# Fitting a nanobody to a ModE-family regulator

How does a binder grip a surface that mixes greasy side chains with charged ones and stretches of polar backbone? Burying hydrocarbon is usually favorable, but a polar group that gives up its water needs a new partner. That is the problem at this helix-and-loop site on a putative ModE-family transcriptional regulator from Bacillota.

Target sequence: MKLESRFWIVQNGEKVFGRGPCILLKTIDRFGSLNKAAKELDMSYSKAWSIINRAERALGYSFLERETGGIDGGGSYLTVEGKAIVKAYEGFCKEAEESVEEIFKKYFKDI

Starting nanobody: DVQLQASGGGSVQAGGSLRLSCVASQNIFSTASSGWYRQVPGSQRERVALIVLSYIEYAGSVEGRFTISRDNAKNSIYLQMNNLKPEDSAVYYCRAQRGREYWGQGTQVTVSS

Structure prediction before any mutation:
């Protein structure tokens, strides 16, 4: 028997960050482009932008910086703040999953 | 409105140490993207150290010599500067961003050979 858990952050009843936004930011940084990252994740550009913008408004700093030019037009890369939220979320999830797994084993070990 | 006040600058010989402090008028550093910047006259202000959430990053030129820290109970951030070099001479500014951007007034650091 295995526990699966998910964590997301809410503000005023609205999700503002979580696994999806984290994957999106990492994908943007890998491809250098919000548009390419959106295509990779099978979502619209406007949906991807909305996800990022909501998180940026909630935290009060920008996750992306823009670079103009190039063959595919401009590029997008993570700010230091963008890298920080990804690292913080991933680190939180790792420690939280380990802790809840210990709790799960305590109550469900004999089942 | 948030006010930041930087202090702790001064003159020191190369190899010496200084500790900068930045105090905020209200609790902002717990949630803000915060850091230390420096500027030499005629140049752009450069980021020296940043702390946001649990993440800390340094400029390559100061890594291993400078340490940023945060004390949320005192509404403060600090910059411990060790093994100072003449190239570290600048006006140092603290910054906090949470929506708006807030800057301290700066504190002069002068490192003589």
């Amino acid at each position: 028997m295995k526990l699966e858990s998910r964590f997301w952050i809410v503000q005023n009843g609205e999700k503002v960050f979580g696994r999806g936004p984290c994957i999106l930011l990492k994908t943007i940084d890998r491809f250098g482009s919000l548009n390419k990252a959106a295509k990779e994740l099978d979502m619209s550009y406007s949906k991807a932008w909305s996800i990022i913008n909501r998180a940026e408004r909630a935290l009060g700093y920008s996750f992306l910086e823009r670079e103009t030019g190039g063959i595919d037009g401009g590029g997008s890369y993570l700010t230091v703040e963008g890298k920080a939220i990804v690292k913080a979320y991933e680190g939180f999830c790792k420690e939280a999953e380990e802790s809840v797994e210990e709790i799960f084993k305590k109550y469900f070990k004999d089942i | 409105d948030v006010q930041l006040q930087a202090s702790g600058g001064g003159s020191v010989q190369a190899g010496g140490s200084l500790r900068l402090s930045c105090v905020a008028s209200q609790n902002i550093f717990s949630t803000a993207s915060s850091g230390w910047y420096r500027q030499v006259p005629g140049s752009q202000r450069e980021r020296v150290a940043l702390i946001v959430l649990s993440y800390i990053e340094y400029a390559g030129s100061v890594e291993g010599r400078f340490t940023i820290s945060r004390d949320n109970a005192k509404n403060s951030i600090y910059l411990q500067m060790n093994n100072l070099k003449p190239e570290d001479s600048a006006v140092y500014y603290c910054r906090a961003q949470r929506g708006r951007e807030y800057w301290g007034q700066g504190t002069q650091v002068t490192v003589s050979s």

Every structure and binding effect here is computed rather than measured. Numbering runs sequentially along each chain, not by an antibody scheme, and residues belong to the nanobody unless marked as the target's. Each mutant is built from and compared with the reference, the best design so far.

## 1. S33Y, Y55N and R98Y

In CDR1, S33 sits against target Y61 and E81, hydrogen-bonding to the latter. In CDR2, Y55 covers target V80, A84 and K87, while R98 in CDR3 grazes target L59 and G60. Does this mutant bind more tightly than the start?

Result: No, it is predicted to bind far less tightly. No reliable pose emerges, and no single swap can be blamed.

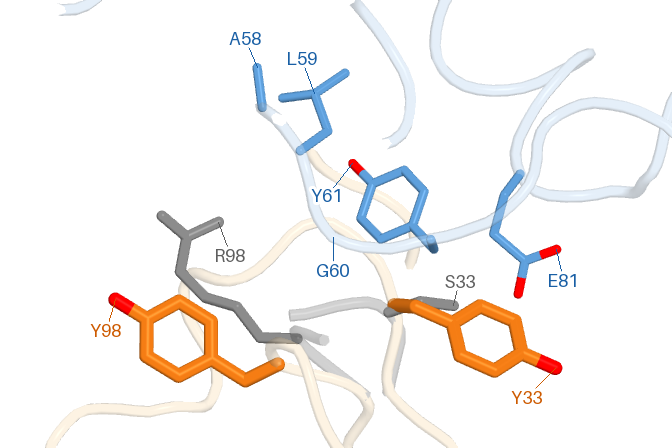
S33Y and R98Y overlaid on the earlier pose near target L59, Y61 and E81, with old side chains gray, new ones orange and target residues blue. Each close-up shows one of several predicted models, with close polar atoms joined by dashes; only those that persist from model to model count as bonds in the text.

## 2. E57Y

E57 in CDR2 rests on target V80. Would a tyrosine mutant bind less well?

Result: No, it is predicted to bind better, and becomes the reference. Y57 meets the same valine, and its ring may offer a better packing surface.

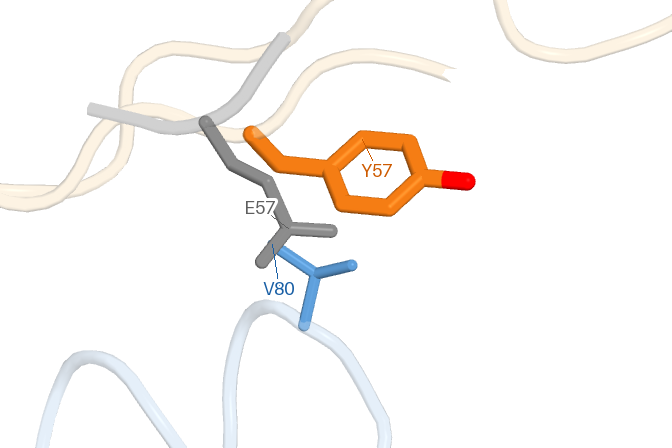
E57Y beside target V80.

## 3. T31H, S33D and R98M

T31 brushes target Y61, S33 hydrogen-bonds to target E81, and R98 skims target L59 and G60. Are these swaps worth making?

Result: Probably not; predicted binding falls sharply, with no dependable pose. Aspartate could repel target E81, though its effect is not isolated.

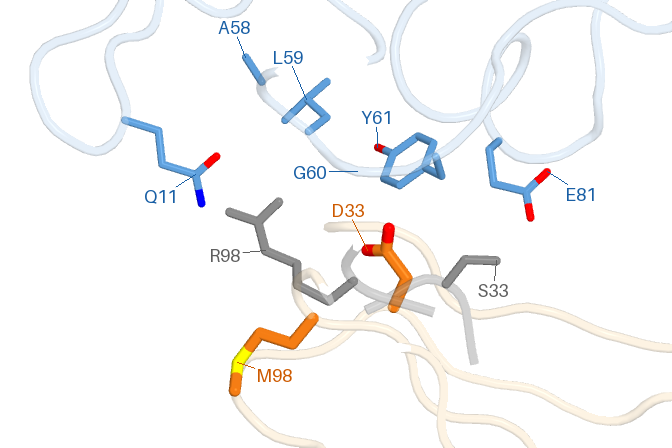
S33D and R98M with target L59, G60, Y61 and E81.

## 4. A32R

A32 in CDR1 only just reaches target Y61. Suppose it becomes arginine: is binding predicted to drop?

Result: Yes, a steep drop is predicted. The nanobody cannot be placed with confidence, perhaps because a long, charged chain does not fit where a methyl group did.

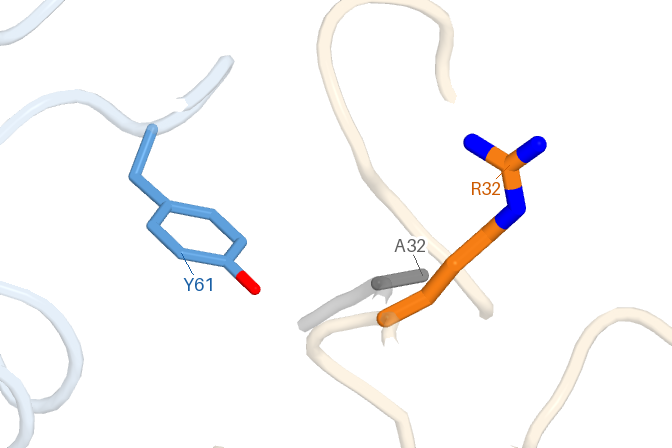
A32R near target Y61.

## 5. R98D

R98 lightly touches target L59 and G60. How would binding shift with aspartate here?

Result: It is expected to weaken. D98 keeps only a faint contact with target G60. A negative charge may sit poorly near backbone carbonyls at the end of the target helix.

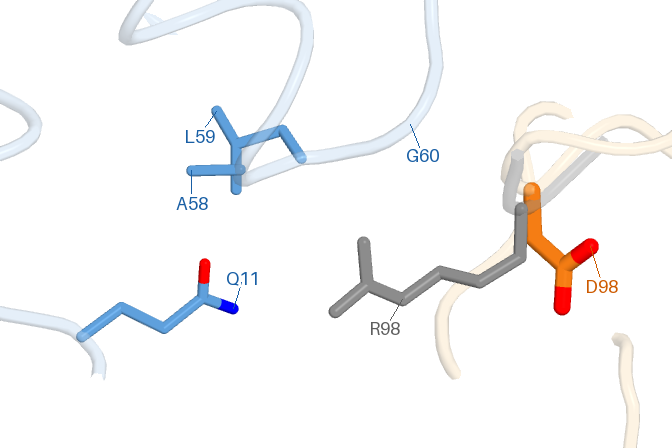
R98D with target Q11, A58, L59 and G60.

## 6. I56T, Y57D and Y58L

Y57 leans on target V80, while its CDR2 neighbors I56 and Y58 make no lasting contact. Does this mutant bind more tightly?

Result: No, predicted binding is about the same, so the reference stays. D57 still meets target V80, although V52 loses target A84. An acid at 57 seems tolerable in this company.

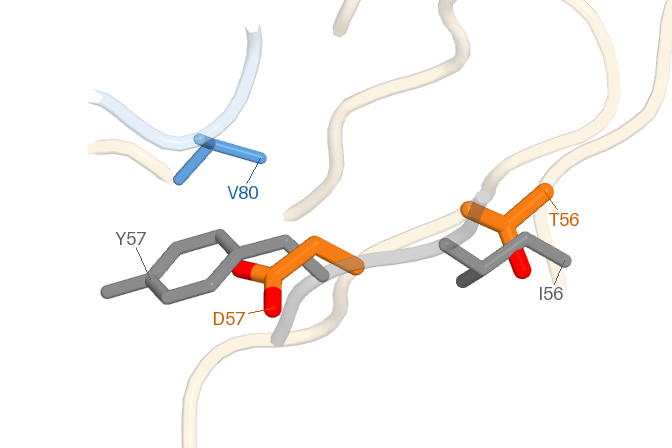
Y57D and I56T near target V80.

## 7. Y55S

Y55 lies across target V80, A84 and K87. Would trimming it to serine make a weaker binder?

Result: No, binding is predicted to improve, and Y55S joins E57Y in the reference. S55 contacts only target A84. The ring may have been too bulky to sit comfortably against this helix.

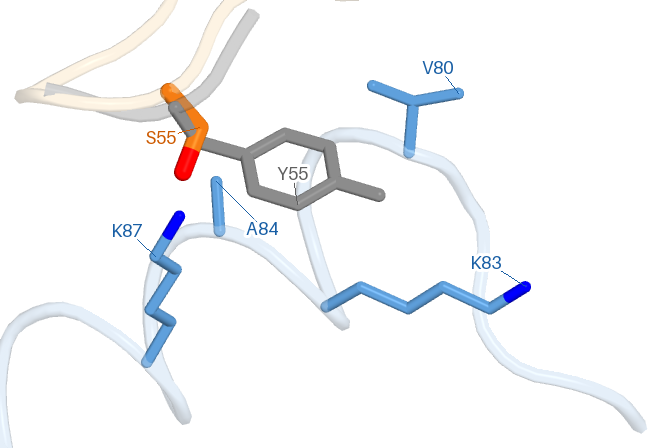
Y55S with target V80, K83, A84 and K87.

## 8. T31V

T31 in CDR1 grazes target L59 and Y61. Is valine worth a try?

Result: Not for binding; little change is expected, and the swap is dropped. V31 stays peripheral, which may explain why replacing a hydroxyl with a methyl matters little, even though R98 now settles against target L59.

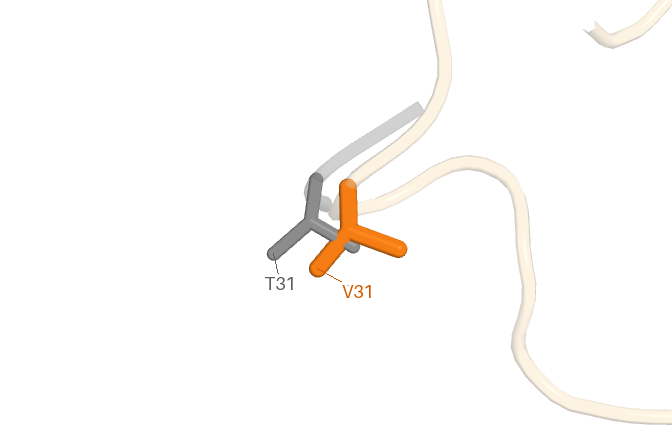
T31V, with no target residue close enough to draw.

## 9. R98H

R98 now brushes target Q11, A58, L59 and G60. With histidine there, is binding predicted to drop?

Result: No, it is predicted to stay roughly level, and arginine remains. H98 hydrogen-bonds to the backbone of target L59, suggesting that another donor can serve here.

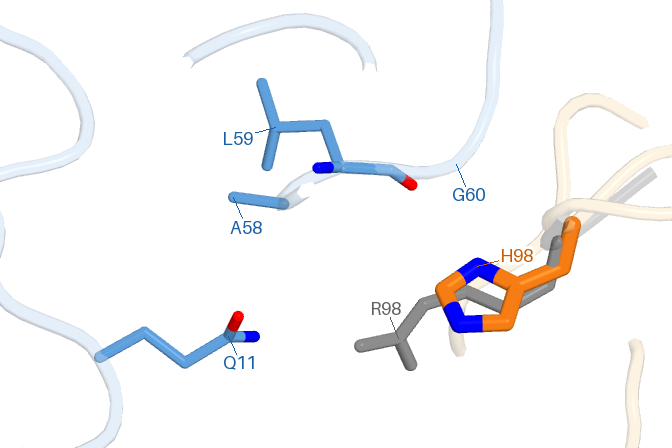
R98H with target Q11, A58, L59 and G60.

## 10. S33F, L53D and Y57S

S33 hydrogen-bonds to target E81, L53 in CDR2 nestles among target A84, I85 and A88, and Y57 meets target V80. How would these swaps shift binding?

Result: It is predicted to weaken greatly, leaving no credible pose. Crowding at 33 and a charge facing hydrocarbon at 53 are both plausible causes.

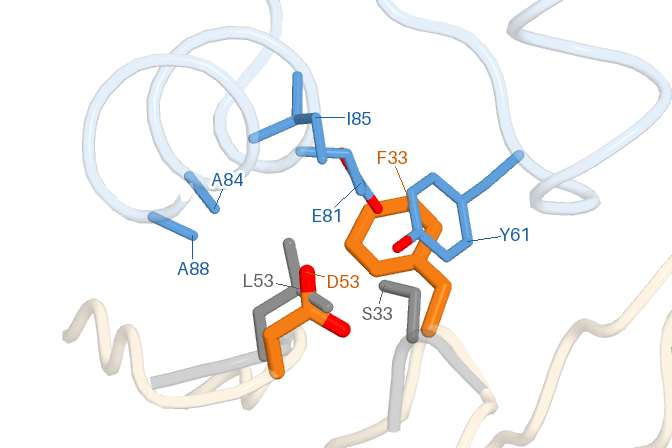
S33F and L53D overlaid on the earlier pose, with target Y61, E81, A84, I85 and A88.

## 11. S54T, I56T and Y57H

In CDR2, S54 skims target A88, I56 has no stable target partner, and Y57 rests on target V80. Does this mutant bind more tightly?

Result: Yes, tighter binding is predicted, and all three swaps enter the reference. H57 keeps target V80, both threonines stay peripheral, and V52 loses target A84. These contacts do not explain the gain.

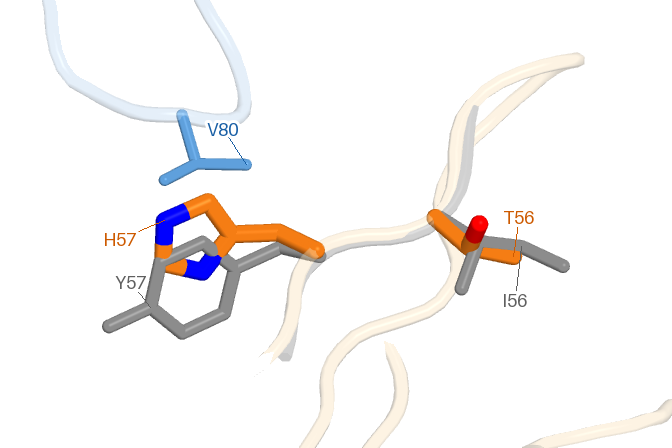
Y57H and I56T near target V80.

## 12. V52Y, L53V and Q97N

V52 in CDR2 presses against target Y61 and E81, L53 against target A84, I85 and A88, and Q97 in CDR3 against target Y61. Would this mutant bind less well?

Result: Yes, far less well by prediction, with no trustworthy pose. Enlarging one side chain while shortening two may spoil the fit.

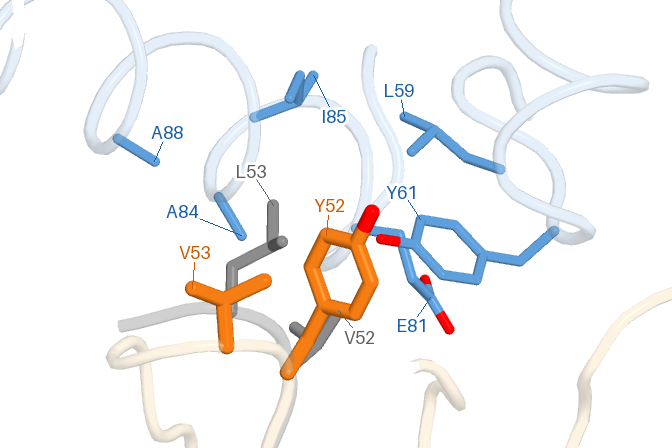
V52Y and L53V overlaid on the earlier pose, with target Y61, E81, A84, I85 and A88.

## 13. R98P

In the current reference, R98 hydrogen-bonds to the backbone of target A58 and L59. Is proline worth it?

Result: Probably not; a large loss of binding is predicted. P98 merely grazes target L59 and G60, and Q97 leaves target Y61, although V52 regains target A84. Proline cannot donate hydrogen bonds and may also distort CDR3.

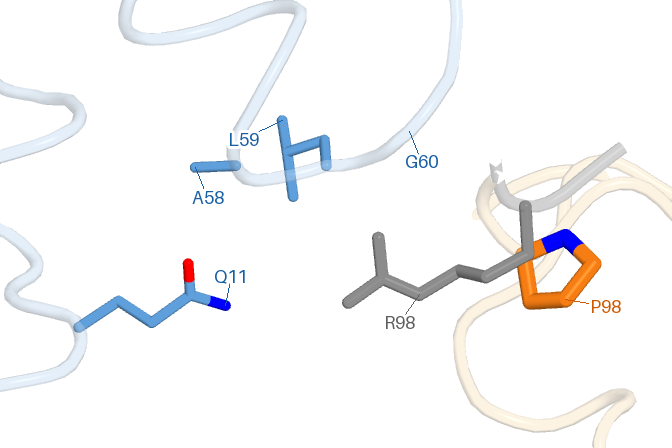
R98P with target Q11, A58, L59 and G60.

## 14. V52F

V52 sits against target Y61 and E81. If it becomes phenylalanine, is binding predicted to drop?

Result: Yes, predicted binding plunges. F52 keeps both partners and adds target A84, and T31 gains a backbone hydrogen bond to target Y61. But L53 loses target A84 and Q97 loses target Y61, so the ring may wedge its neighbors away.

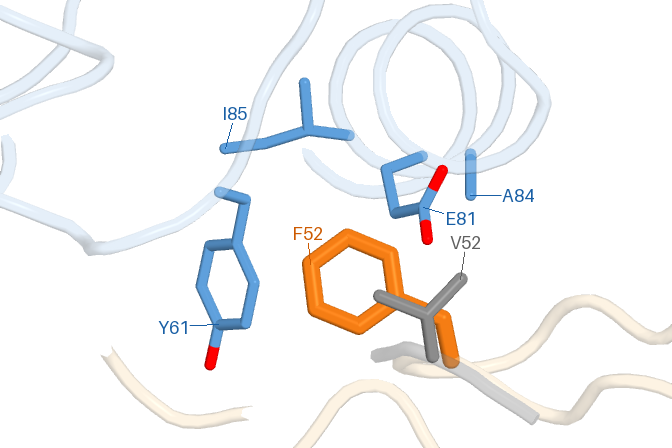
V52F with target Y61, E81, A84 and I85.

## 15. G99N

G99 in CDR3 shares a backbone-to-backbone hydrogen bond with target G60. How would asparagine shift binding?

Result: Hardly at all, by prediction, so glycine stays. N99 keeps the bond, presumably because it involves no side-chain atoms.

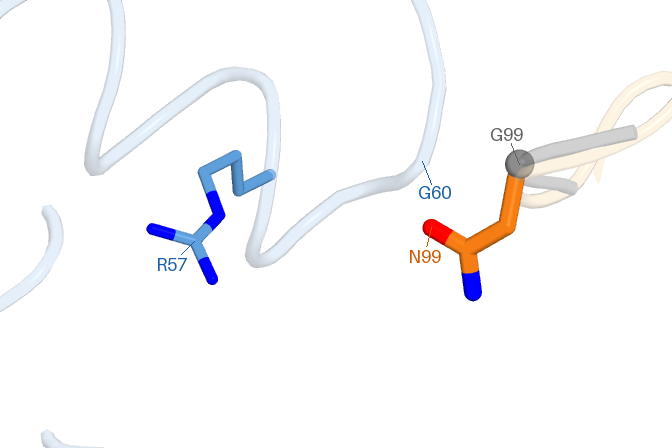
G99N near target R57 and G60.

## 16. L53K, S55A and R98Q

L53 contacts target A84, I85 and A88, S55 touches target A84, and R98 bonds to the backbone of target A58 and L59. Does this mutant bind more tightly?

Result: No, it is predicted to bind far less tightly. The nanobody adopts another pose, where none of the new residues holds a contact. Lysine may be unwelcome on the nonpolar patch, but it is not tested alone.

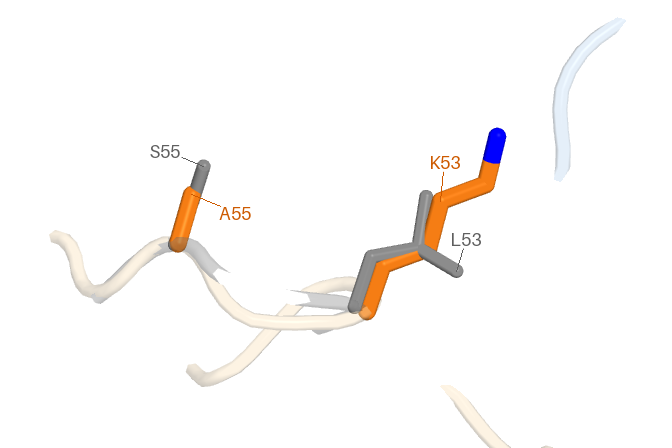
L53K and S55A, with the old binder overlaid on the new pose and no target residue close enough to draw.

## 17. V52N

V52 lies against target Y61 and E81. Would the similarly sized asparagine make a weaker binder?

Result: Yes, a far weaker one is predicted, without a convincing pose. A polar amide probably costs too much to bury here.

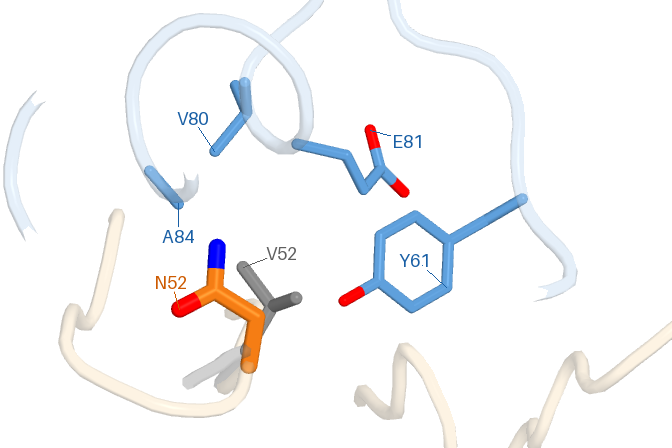
V52N overlaid on the earlier pose, with target Y61, V80, E81 and A84.

## 18. S33I, S55D and R98K

S33 hydrogen-bonds to target E81, S55 meets target A84, and R98 holds the backbone of target A58 and L59. Is this combination worthwhile?

Result: Probably not; predicted binding falls steeply and the pose is unresolved. Losing the S33 hydroxyl may contribute, but the swaps cannot be separated.

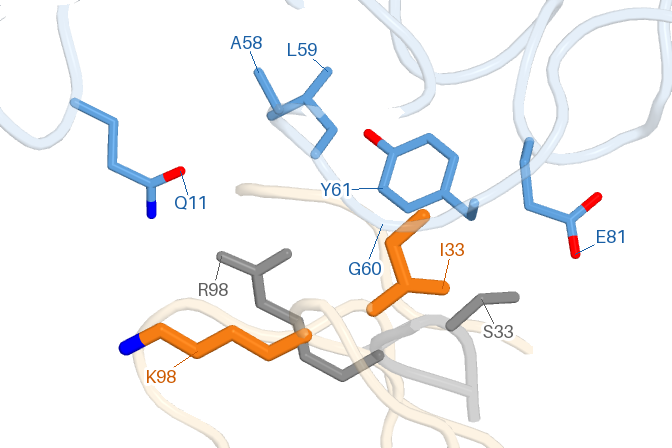
S33I and R98K with target A58, L59, Y61 and E81.

## What this target wants

The best design is mutant 11, carrying S54T, Y55S, I56T and E57H relative to the start. It is predicted to bind far better than the starting nanobody, with moderate confidence in the modelled interface.

Final sequence: DVQLQASGGGSVQAGGSLRLSCVASQNIFSTASSGWYRQVPGSQRERVALIVLTSTHYAGSVEGRFTISRDNAKNSIYLQMNNLKPEDSAVYYCRAQRGREYWGQGTQVTVSS

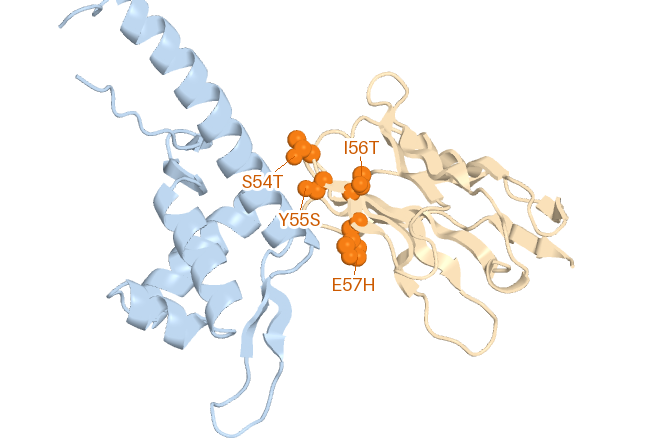
The final complex, with the target pale blue, the binder pale orange and side chains that differ from the start as orange spheres.

The predictions favor a closely fitted aliphatic center: L50 on target V80, V52 on target Y61 and E81, and L53 on target A84, I85 and A88. Position 52 appears to need both modest size and nonpolar character. Nearby, serine is preferred to tyrosine at 55, and tyrosine to glutamate at 57, where the best design places histidine against target V80.

Around that center, they favor keeping S33 bonded to target E81, Q97 against target Y61, a donor such as arginine or histidine at 98 for the target backbone, and the backbone bond from position 99 to target G60.

They argue against arginine at 32, a large ring or polar amide at 52, and aspartate or proline at 98. Every mutant altering S33 or L53 is also predicted to bind far worse, though always alongside other swaps. Extra contact is no goal in itself: at both 52 and 55, the aromatic side chain touches more of the target, yet the predictions prefer the smaller valine and serine.